# Substitutions in a minibinder against UPF0102 protein HPU229334_06570

The target is UPF0102 protein HPU229334_06570, from Campylobacterales.

Target sequence: MKNTTQKGKEAETFACEFLMQNGFGIIQRNYFTPFGEIDIIAKKDKILHFIEVKSGIGFEPVFNITKTKLERIIKSVEMYLKLEGSKDSYCLSALILSKQNAQDSAFDVQWLENLTLFS

Starting binder sequence: PLSEEEQRKIEEPIFKETLKLVLTPEEYRRAIEEYERNKHSPRFERARRTIARQGAGRLEELREEKRQ

Predicted structure:
Amino acid sequence: MKNTTQKGKEAETFACEFLMQNGFGIIQRNYFTPFGEIDIIAKKDKILHFIEVKSGIGFEPVFNITKTKLERIIKSVEMYLKLEGSKDSYCLSALILSKQNAQDSAFDVQWLENLTLFS
Amino acid sequence: PLSEEEQRKIEEPIFKETLKLVLTPEEYRRAIEEYERNKHSPRFERARRTIARQGAGRLEELREEKRQ
């Protein structure tokens, strides 16, 4: 049985493929800051998406974000934008991935787009 | 190949200067305190590396802008 890191890597890879199939360009994965991690940074239609990926096997993940977690994500986003010199409009998005069995090759996708919209 | 300690010595000054660029003094102090306590953890090693890479480019851009 593969460890938890391998299964999280599978879900993130699937998320990137899903995003590309839906017209996103992937800019960066696993953006680490002292405040936290942003799983995927992608762009579509001149909007920058900072994307959290949650996955579950045998259950449907619930997207729960505490105020503290949201604040840390926003600080990480602000760092990214400032360091890149970006003036793009941006938002937070989430991909919720689930499948019944570990051997299934595809996840069911729930996409929570535009959790916050900033300019 | 460079050891983690050798990588840290190269990356850490850039990481810290980059944080000063984008954080308030209070935010910087808190971030550095947490970093020093945790800097050998994989998460903070990745954060140092990520921010140092990103910051190096931005710092060079700012130096060129000031030259004009």

All structures and outcomes here are computed predictions about the interface, not measurements.

## Step 1: valine in place of Ala47

The binder's Ala47, in helix 3, rests against the target's Phe32 and Thr33. Valine here is predicted to strengthen binding, and this design becomes the parent, the running best on which further substitutions are made.

Val47 keeps both neighbours and also reaches target Pro34. Nearby contacts shift, with binder Ala31 meeting Pro34 as Phe15 leaves it. The extra methyl groups probably fill space that alanine leaves empty.

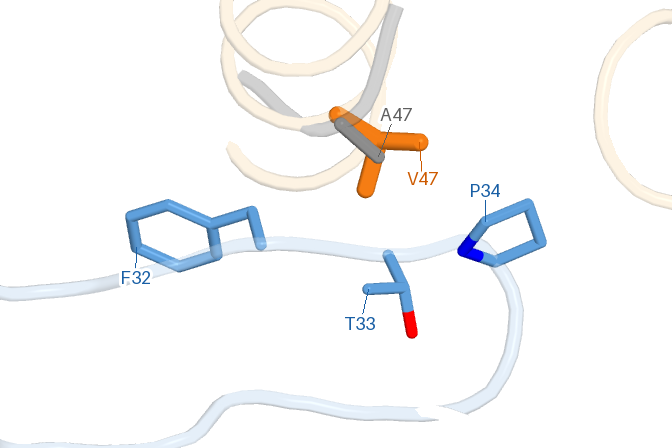
Valine in place of Ala47, with the old side chain gray, the new one orange, and target Phe32, Thr33 and Pro34 blue. The close-ups each come from a single predicted structure, whose polar contacts are dashed; the description keeps to bonds found in a majority of the models.

## Step 2: methionine in place of Thr50

Thr50, a turn further along the binder's helix 3, lies against target Tyr31 and Phe32. Methionine is predicted to weaken binding, so threonine stays.

Met50 touches the same aromatic residues, and binder Phe15 regains target Pro34. These contacts don't explain the loss, though a long, flexible side chain may be costly to hold still when it finds no new partner.

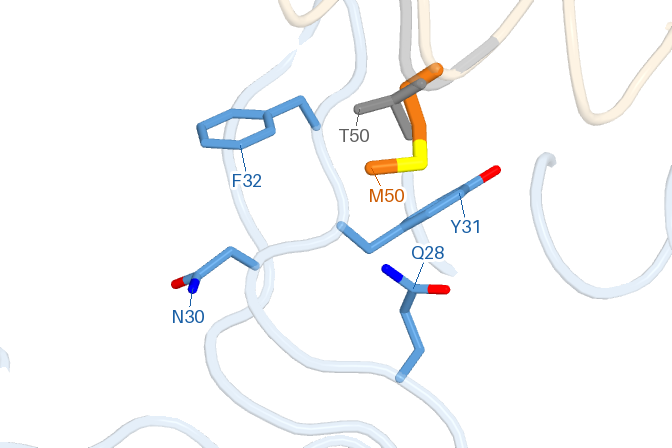
Methionine in place of Thr50, with target Gln28, Asn30, Tyr31 and Phe32.

## Step 3: tryptophan in place of Phe44

Also in helix 3, the binder's Phe44 has no consistent contact with the target. The substitution is predicted to be advantageous and is carried forward.

Trp44 reaches target Pro34, and binder Arg43 recovers a hydrogen bond to that proline's backbone, lost in step 1. Aromatic rings pair well with proline, and the larger indole likely spans a gap that phenylalanine cannot.

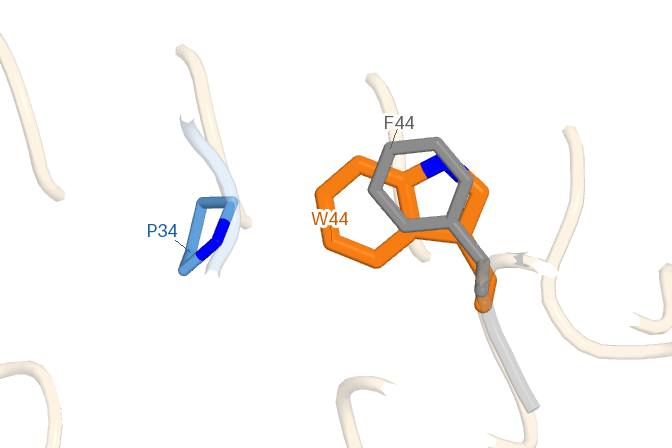
Tryptophan in place of Phe44, with target Pro34.

## Step 4: leucine in place of Val47

The parent's Val47 sits against target Phe32, Thr33 and Pro34. Leucine, one carbon larger, is predicted to weaken binding greatly, and valine is kept.

Leu47 has the same partners, but the surrounding interface moves. Binder Arg43 and Trp44 gain target Phe32, and Arg43 forms a salt bridge with target Glu37. Meanwhile, binder Leu19 loses target Pro34, and binder Val22 and Leu23 lose target Met79. Leucine may act as a wedge, lifting the binder's other hydrophobic residues away.

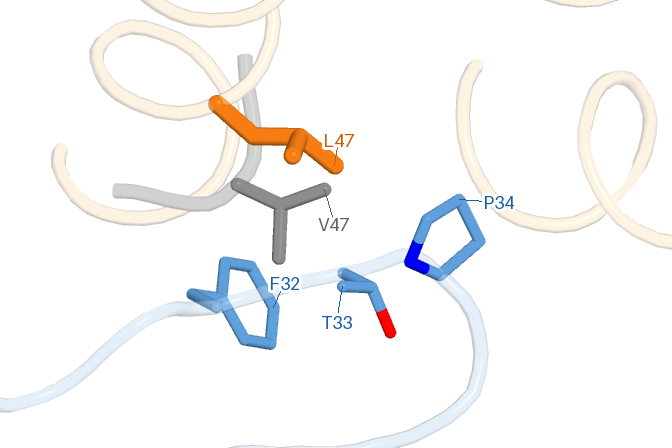
Leucine in place of Val47, with target Phe32, Thr33 and Pro34.

## Step 5: aspartate in place of Thr18

In the binder's helix 1, Thr18 leans on target Leu83. Aspartate is predicted to be damaging, leaving the parent unchanged.

Asp18 still touches Leu83, and binder Ile51 picks up target Tyr31. The likely cost is placing a charge beside a hydrophobic side chain, where the carboxylate sheds water without gaining a polar partner.

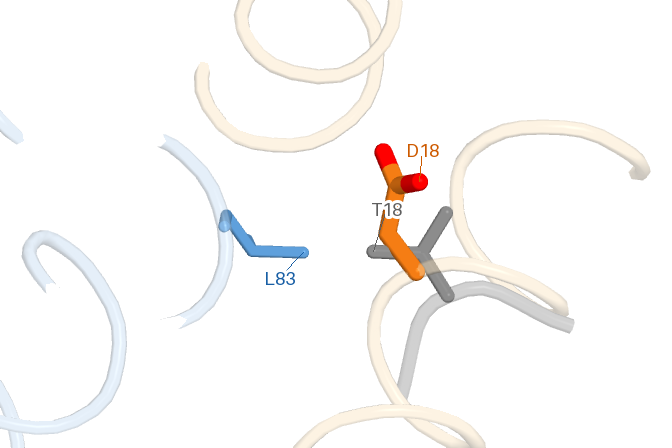
Aspartate in place of Thr18, with target Leu83.

## Step 6: leucine in place of Gln54

Gln54, in the binder's helix 3, hydrogen bonds to the target's Tyr31, Glu84 and Tyr80 backbone while lying against Tyr31 and Leu83. The substitution is predicted to be severely damaging and is dropped.

Leu54 retains the nonpolar contacts but cannot make the hydrogen bonds. Binder Val22 also loses target Leu83, and binder Ile51 loses target Thr33. New bonds from binder Arg58 to the target backbone at Lys82 and Leu83 do not make up the difference, which suggests that position 54 needs a polar group.

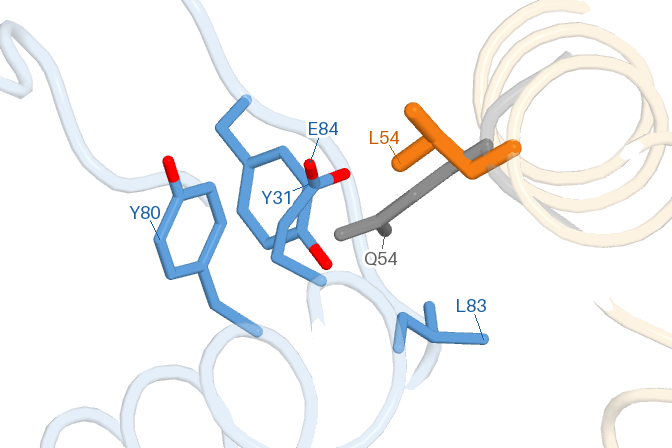
Leucine in place of Gln54, with target Tyr31, Tyr80, Leu83 and Glu84.

## Step 7: serine in place of Ala31

The binder's Ala31, in helix 2, touches target Pro34. Serine is predicted to be tolerated with no clear gain, so the parent keeps alanine.

Ser31 holds the proline contact. Elsewhere, binder Arg58 bonds to the backbone of target Lys82 and Leu83, while binder Val22 loses target Met79. Serine is probably too close to alanine in size to alter the fit much.

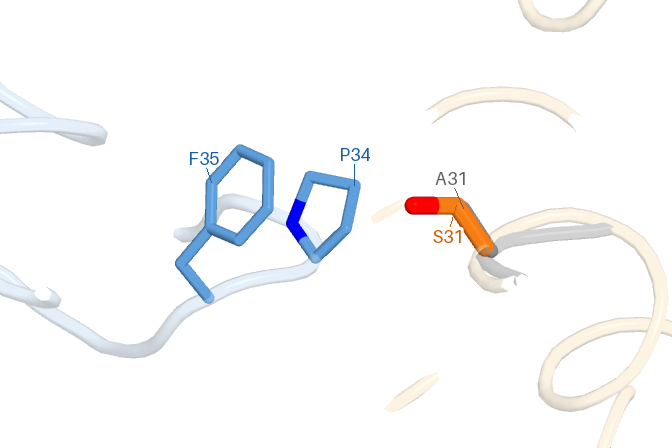
Serine in place of Ala31, with target Pro34 and Phe35.

## Step 8: alanine in place of Thr18, isoleucine in place of Ala31, serine in place of Gln54

In the parent, Thr18 touches target Leu83, Ala31 touches target Pro34, and Gln54 bonds to target Tyr31, Glu84 and the Tyr80 backbone. Together, these substitutions are predicted to strengthen binding, and all three enter the parent.

Ala18 only grazes Leu83, while Ile31 covers target Phe35 as well as Pro34. Ser54 gives up Tyr80 but preserves the hydrogen bonds to Tyr31 and Glu84. Binder Leu19 gains target Met79, and binder Ile51 gains Pro34 and Leu83, although Arg43 and Arg58 lose some contact.

Broader hydrophobic coverage with the polar bonds largely intact is a plausible explanation. None of these substitutions is tested alone, so none can take the credit.

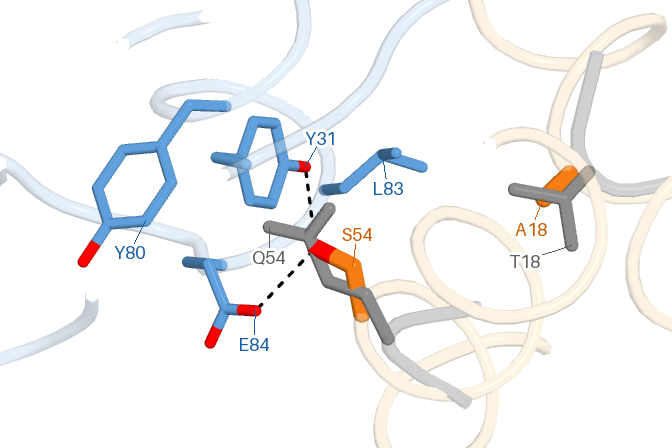
Serine in place of Gln54 and alanine in place of Thr18, with target Tyr31, Tyr80, Leu83 and Glu84.

## Step 9: glutamine in place of Glu65

Glu65, in the binder's helix 4, makes no lasting contact with the target. Predicted binding is about the same with glutamine, and the parent stands.

Gln65 just brushes target Lys82, and binder Arg58 settles against target Leu83. The position seems too peripheral for its charge to matter.

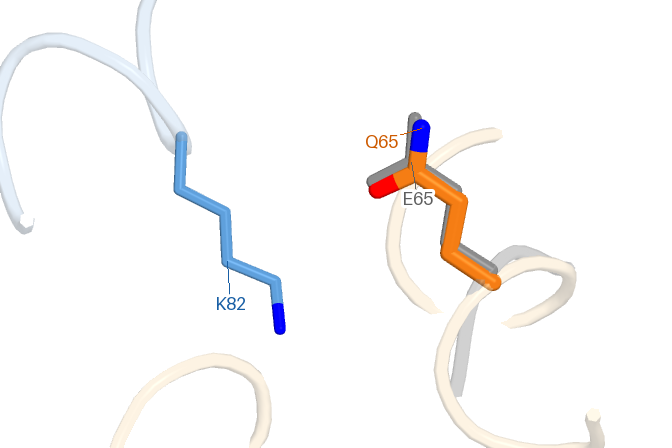
Glutamine in place of Glu65, with target Lys82.

## Step 10: alanine in place of Glu27

From helix 2, the binder's Glu27 forms a salt bridge with target Lys75. Alanine is predicted to be tolerated, but brings no advantage and is not adopted.

The bridge disappears and no steady contact replaces it. It probably contributes little, as is common when water can solvate the separated charges.

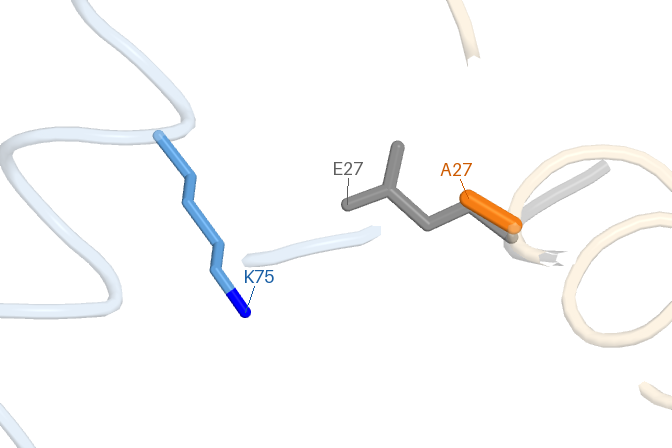
Alanine in place of Glu27, with target Lys75.

## Step 11: lysine in place of Arg58

Arg58, in a binder loop, hydrogen bonds to the backbone of target Lys82 and Leu83 and lies along Glu84 and Gly85. Lysine is predicted to leave binding essentially unchanged, so arginine remains.

Lys58 only skims Lys82 and Leu83. Binder Leu19 and Leu23 lose target Met79, and binder Ile51 loses target Pro34. Despite their tidy appearance, the arginine's bonds seem dispensable.

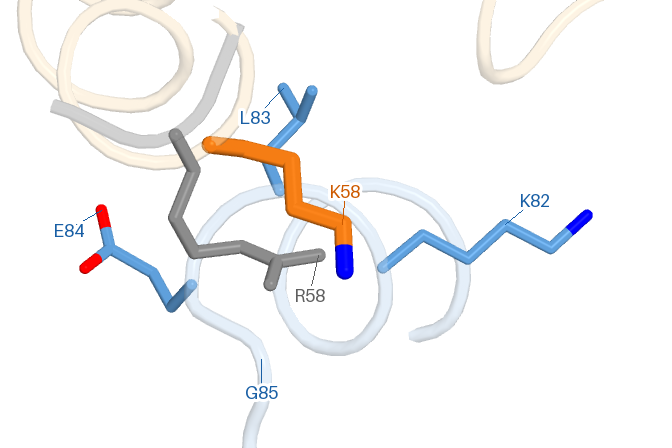
Lysine in place of Arg58, with target Lys82, Leu83, Glu84 and Gly85.

## Step 12: tryptophan in place of Arg46, phenylalanine in place of Val47, tyrosine in place of Arg58

On the binder's helix 3, Arg46 touches target Phe32, and Val47 touches Phe32 through Pro34. Binder Arg58 meets target Lys82 through Gly85. This aromatic set is predicted to weaken binding sharply and is discarded.

Trp46 adds target Tyr31 and Phe47 adds target Met79, while Tyr58 scarcely reaches Leu83. Binder Leu19 and Leu23 lose Met79, and binder Arg43 loses its bond to the Pro34 backbone. Crowding at position 47 would agree with the leucine result, although the other substitutions may share the blame.

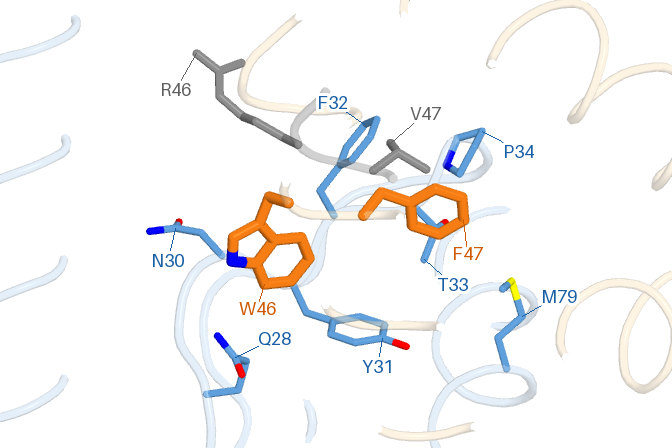
Phenylalanine in place of Val47 and tryptophan in place of Arg46, with target residues including Tyr31, Phe32, Thr33, Pro34 and Met79.

## Step 13: asparagine in place of Glu27

The parent's Glu27 still pairs with target Lys75. Asparagine is predicted to be damaging, and glutamate is retained.

Asn27 has no stable target partner, and binder Ile51 loses target Pro34. The missing salt bridge is an unlikely cause, since alanine removes it without penalty. The contacts leave this unexplained, but asparagine's poorer fit to helices, compared with glutamate or alanine, could be responsible.

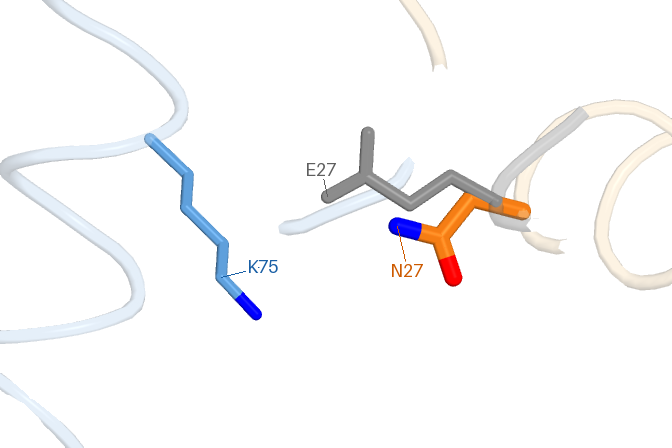
Asparagine in place of Glu27, with target Lys75.

## Step 14: tryptophan in place of Arg43

The binder's Arg43, in helix 3, donates a hydrogen bond to the backbone of target Pro34. The substitution is predicted to be neutral and is not carried forward.

Trp43 instead lies against target Phe32 and Gly36. Binder Leu19 and Leu23 slip off target Met79, and Ile51 off Pro34. The new surface contact may roughly offset what is lost.

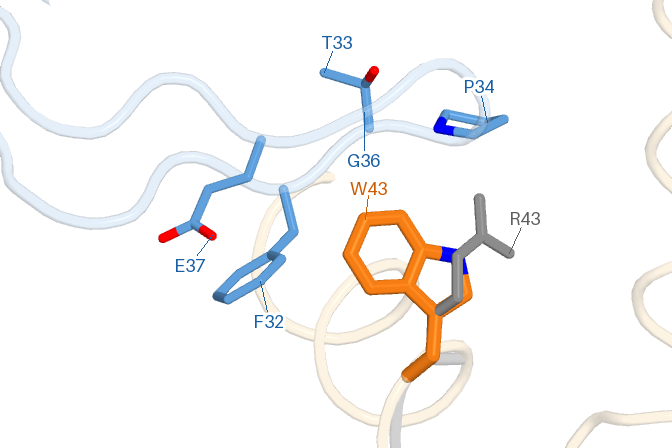
Tryptophan in place of Arg43, with target Phe32, Thr33, Pro34, Gly36 and Glu37.

## Step 15: leucine in place of Glu65

Back in helix 4, the parent's Glu65 has no regular target partner. Leucine is predicted to make little difference, so the parent stays as it is.

Leu65 does not engage the target either. Added hydrophobicity presumably offers nothing without a surface to bury it against.

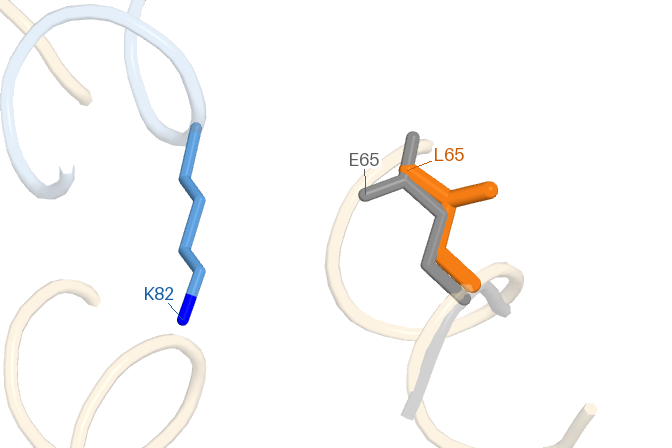
Leucine in place of Glu65, with target Lys82.

## Step 16: glycine in place of Val47

This substitution removes the binder side chain that meets target Phe32, Thr33 and Pro34. It is predicted to be highly damaging, and valine stays.

Gly47 keeps only a faint contact with Phe32. Binder Leu19 and Leu23 lose target Met79, and binder Arg58 loses its bond to the target's Lys82 backbone. Glycine likely leaves a cavity and may also loosen helix 3.

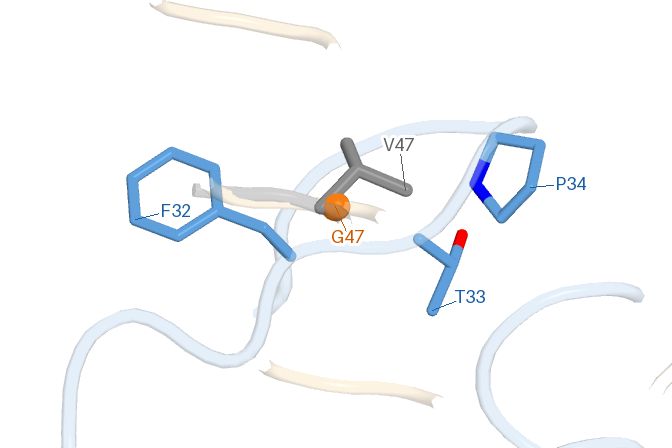
Glycine in place of Val47, with target Phe32, Thr33 and Pro34.

## Step 17: valine in place of Arg58

The parent's loop residue Arg58 bonds to the target backbone at Lys82 and Leu83 and touches Glu84 and Gly85. Valine is predicted to be tolerated without improving binding, and is not kept.

Val58 makes only a nonpolar contact with Leu83, and the same Met79 and Pro34 contacts vanish as with lysine. Apparently neither the charge nor the hydrogen bonds are required here.

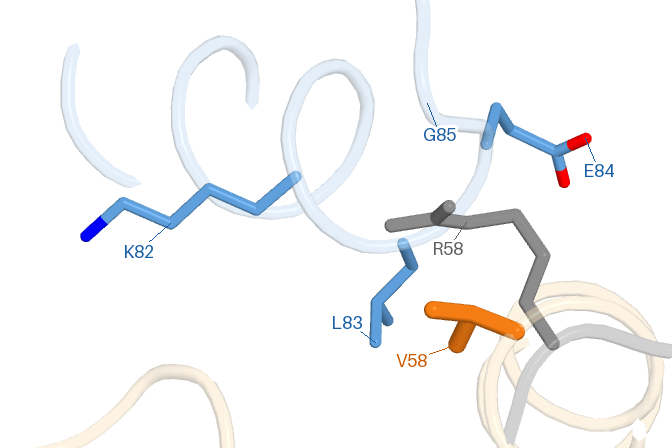
Valine in place of Arg58, with target Lys82, Leu83, Glu84 and Gly85.

## The resulting design

The best design is the parent established in step 8, which is predicted to bind far better than the start and has a confidently modelled interface. It carries Val47 from step 1, Trp44 from step 3, and Ala18, Ile31 and Ser54 from step 8.

Final sequence: PLSEEEQRKIEEPIFKEALKLVLTPEEYRRIIEEYERNKHSPRWERVRRTIARSGAGRLEELREEKRQ

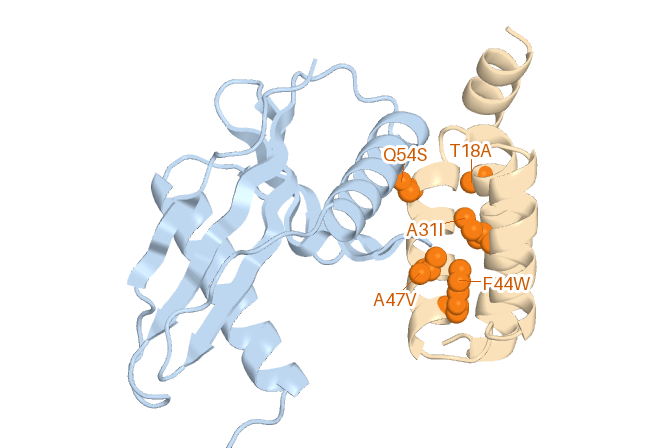
The whole final complex, with the target pale blue, the binder pale orange, and side chains that differ from the start as orange spheres.

## What this target wants from a binder

The predictions favor closely fitted hydrophobic coverage of the target's Tyr31 to Phe35 stretch, together with Met79 and Leu83. Binder position 47 is especially sensitive to size: valine improves on alanine, while glycine and leucine both fare far worse than valine. Around target Pro34, tryptophan is favored at binder position 44, and isoleucine at 31 belongs to a favorable combination. Threonine is preferred to methionine at 50. Binder Leu19, Val22, Leu23 and Ile51 complete the modelled hydrophobic surface, though none is varied.

At binder position 54, the predictions favor a polar side chain, such as serine or glutamine, that can hydrogen bond to target Tyr31 and Glu84. Positions 43, 58 and 65 accept the single substitutions tried, and the salt bridge from 27 appears optional.

The choices predicted to be worth avoiding are glycine or anything bulkier than valine at 47, a purely hydrophobic residue at 54, aspartate at 18 beside target Leu83, and asparagine within the helix at 27.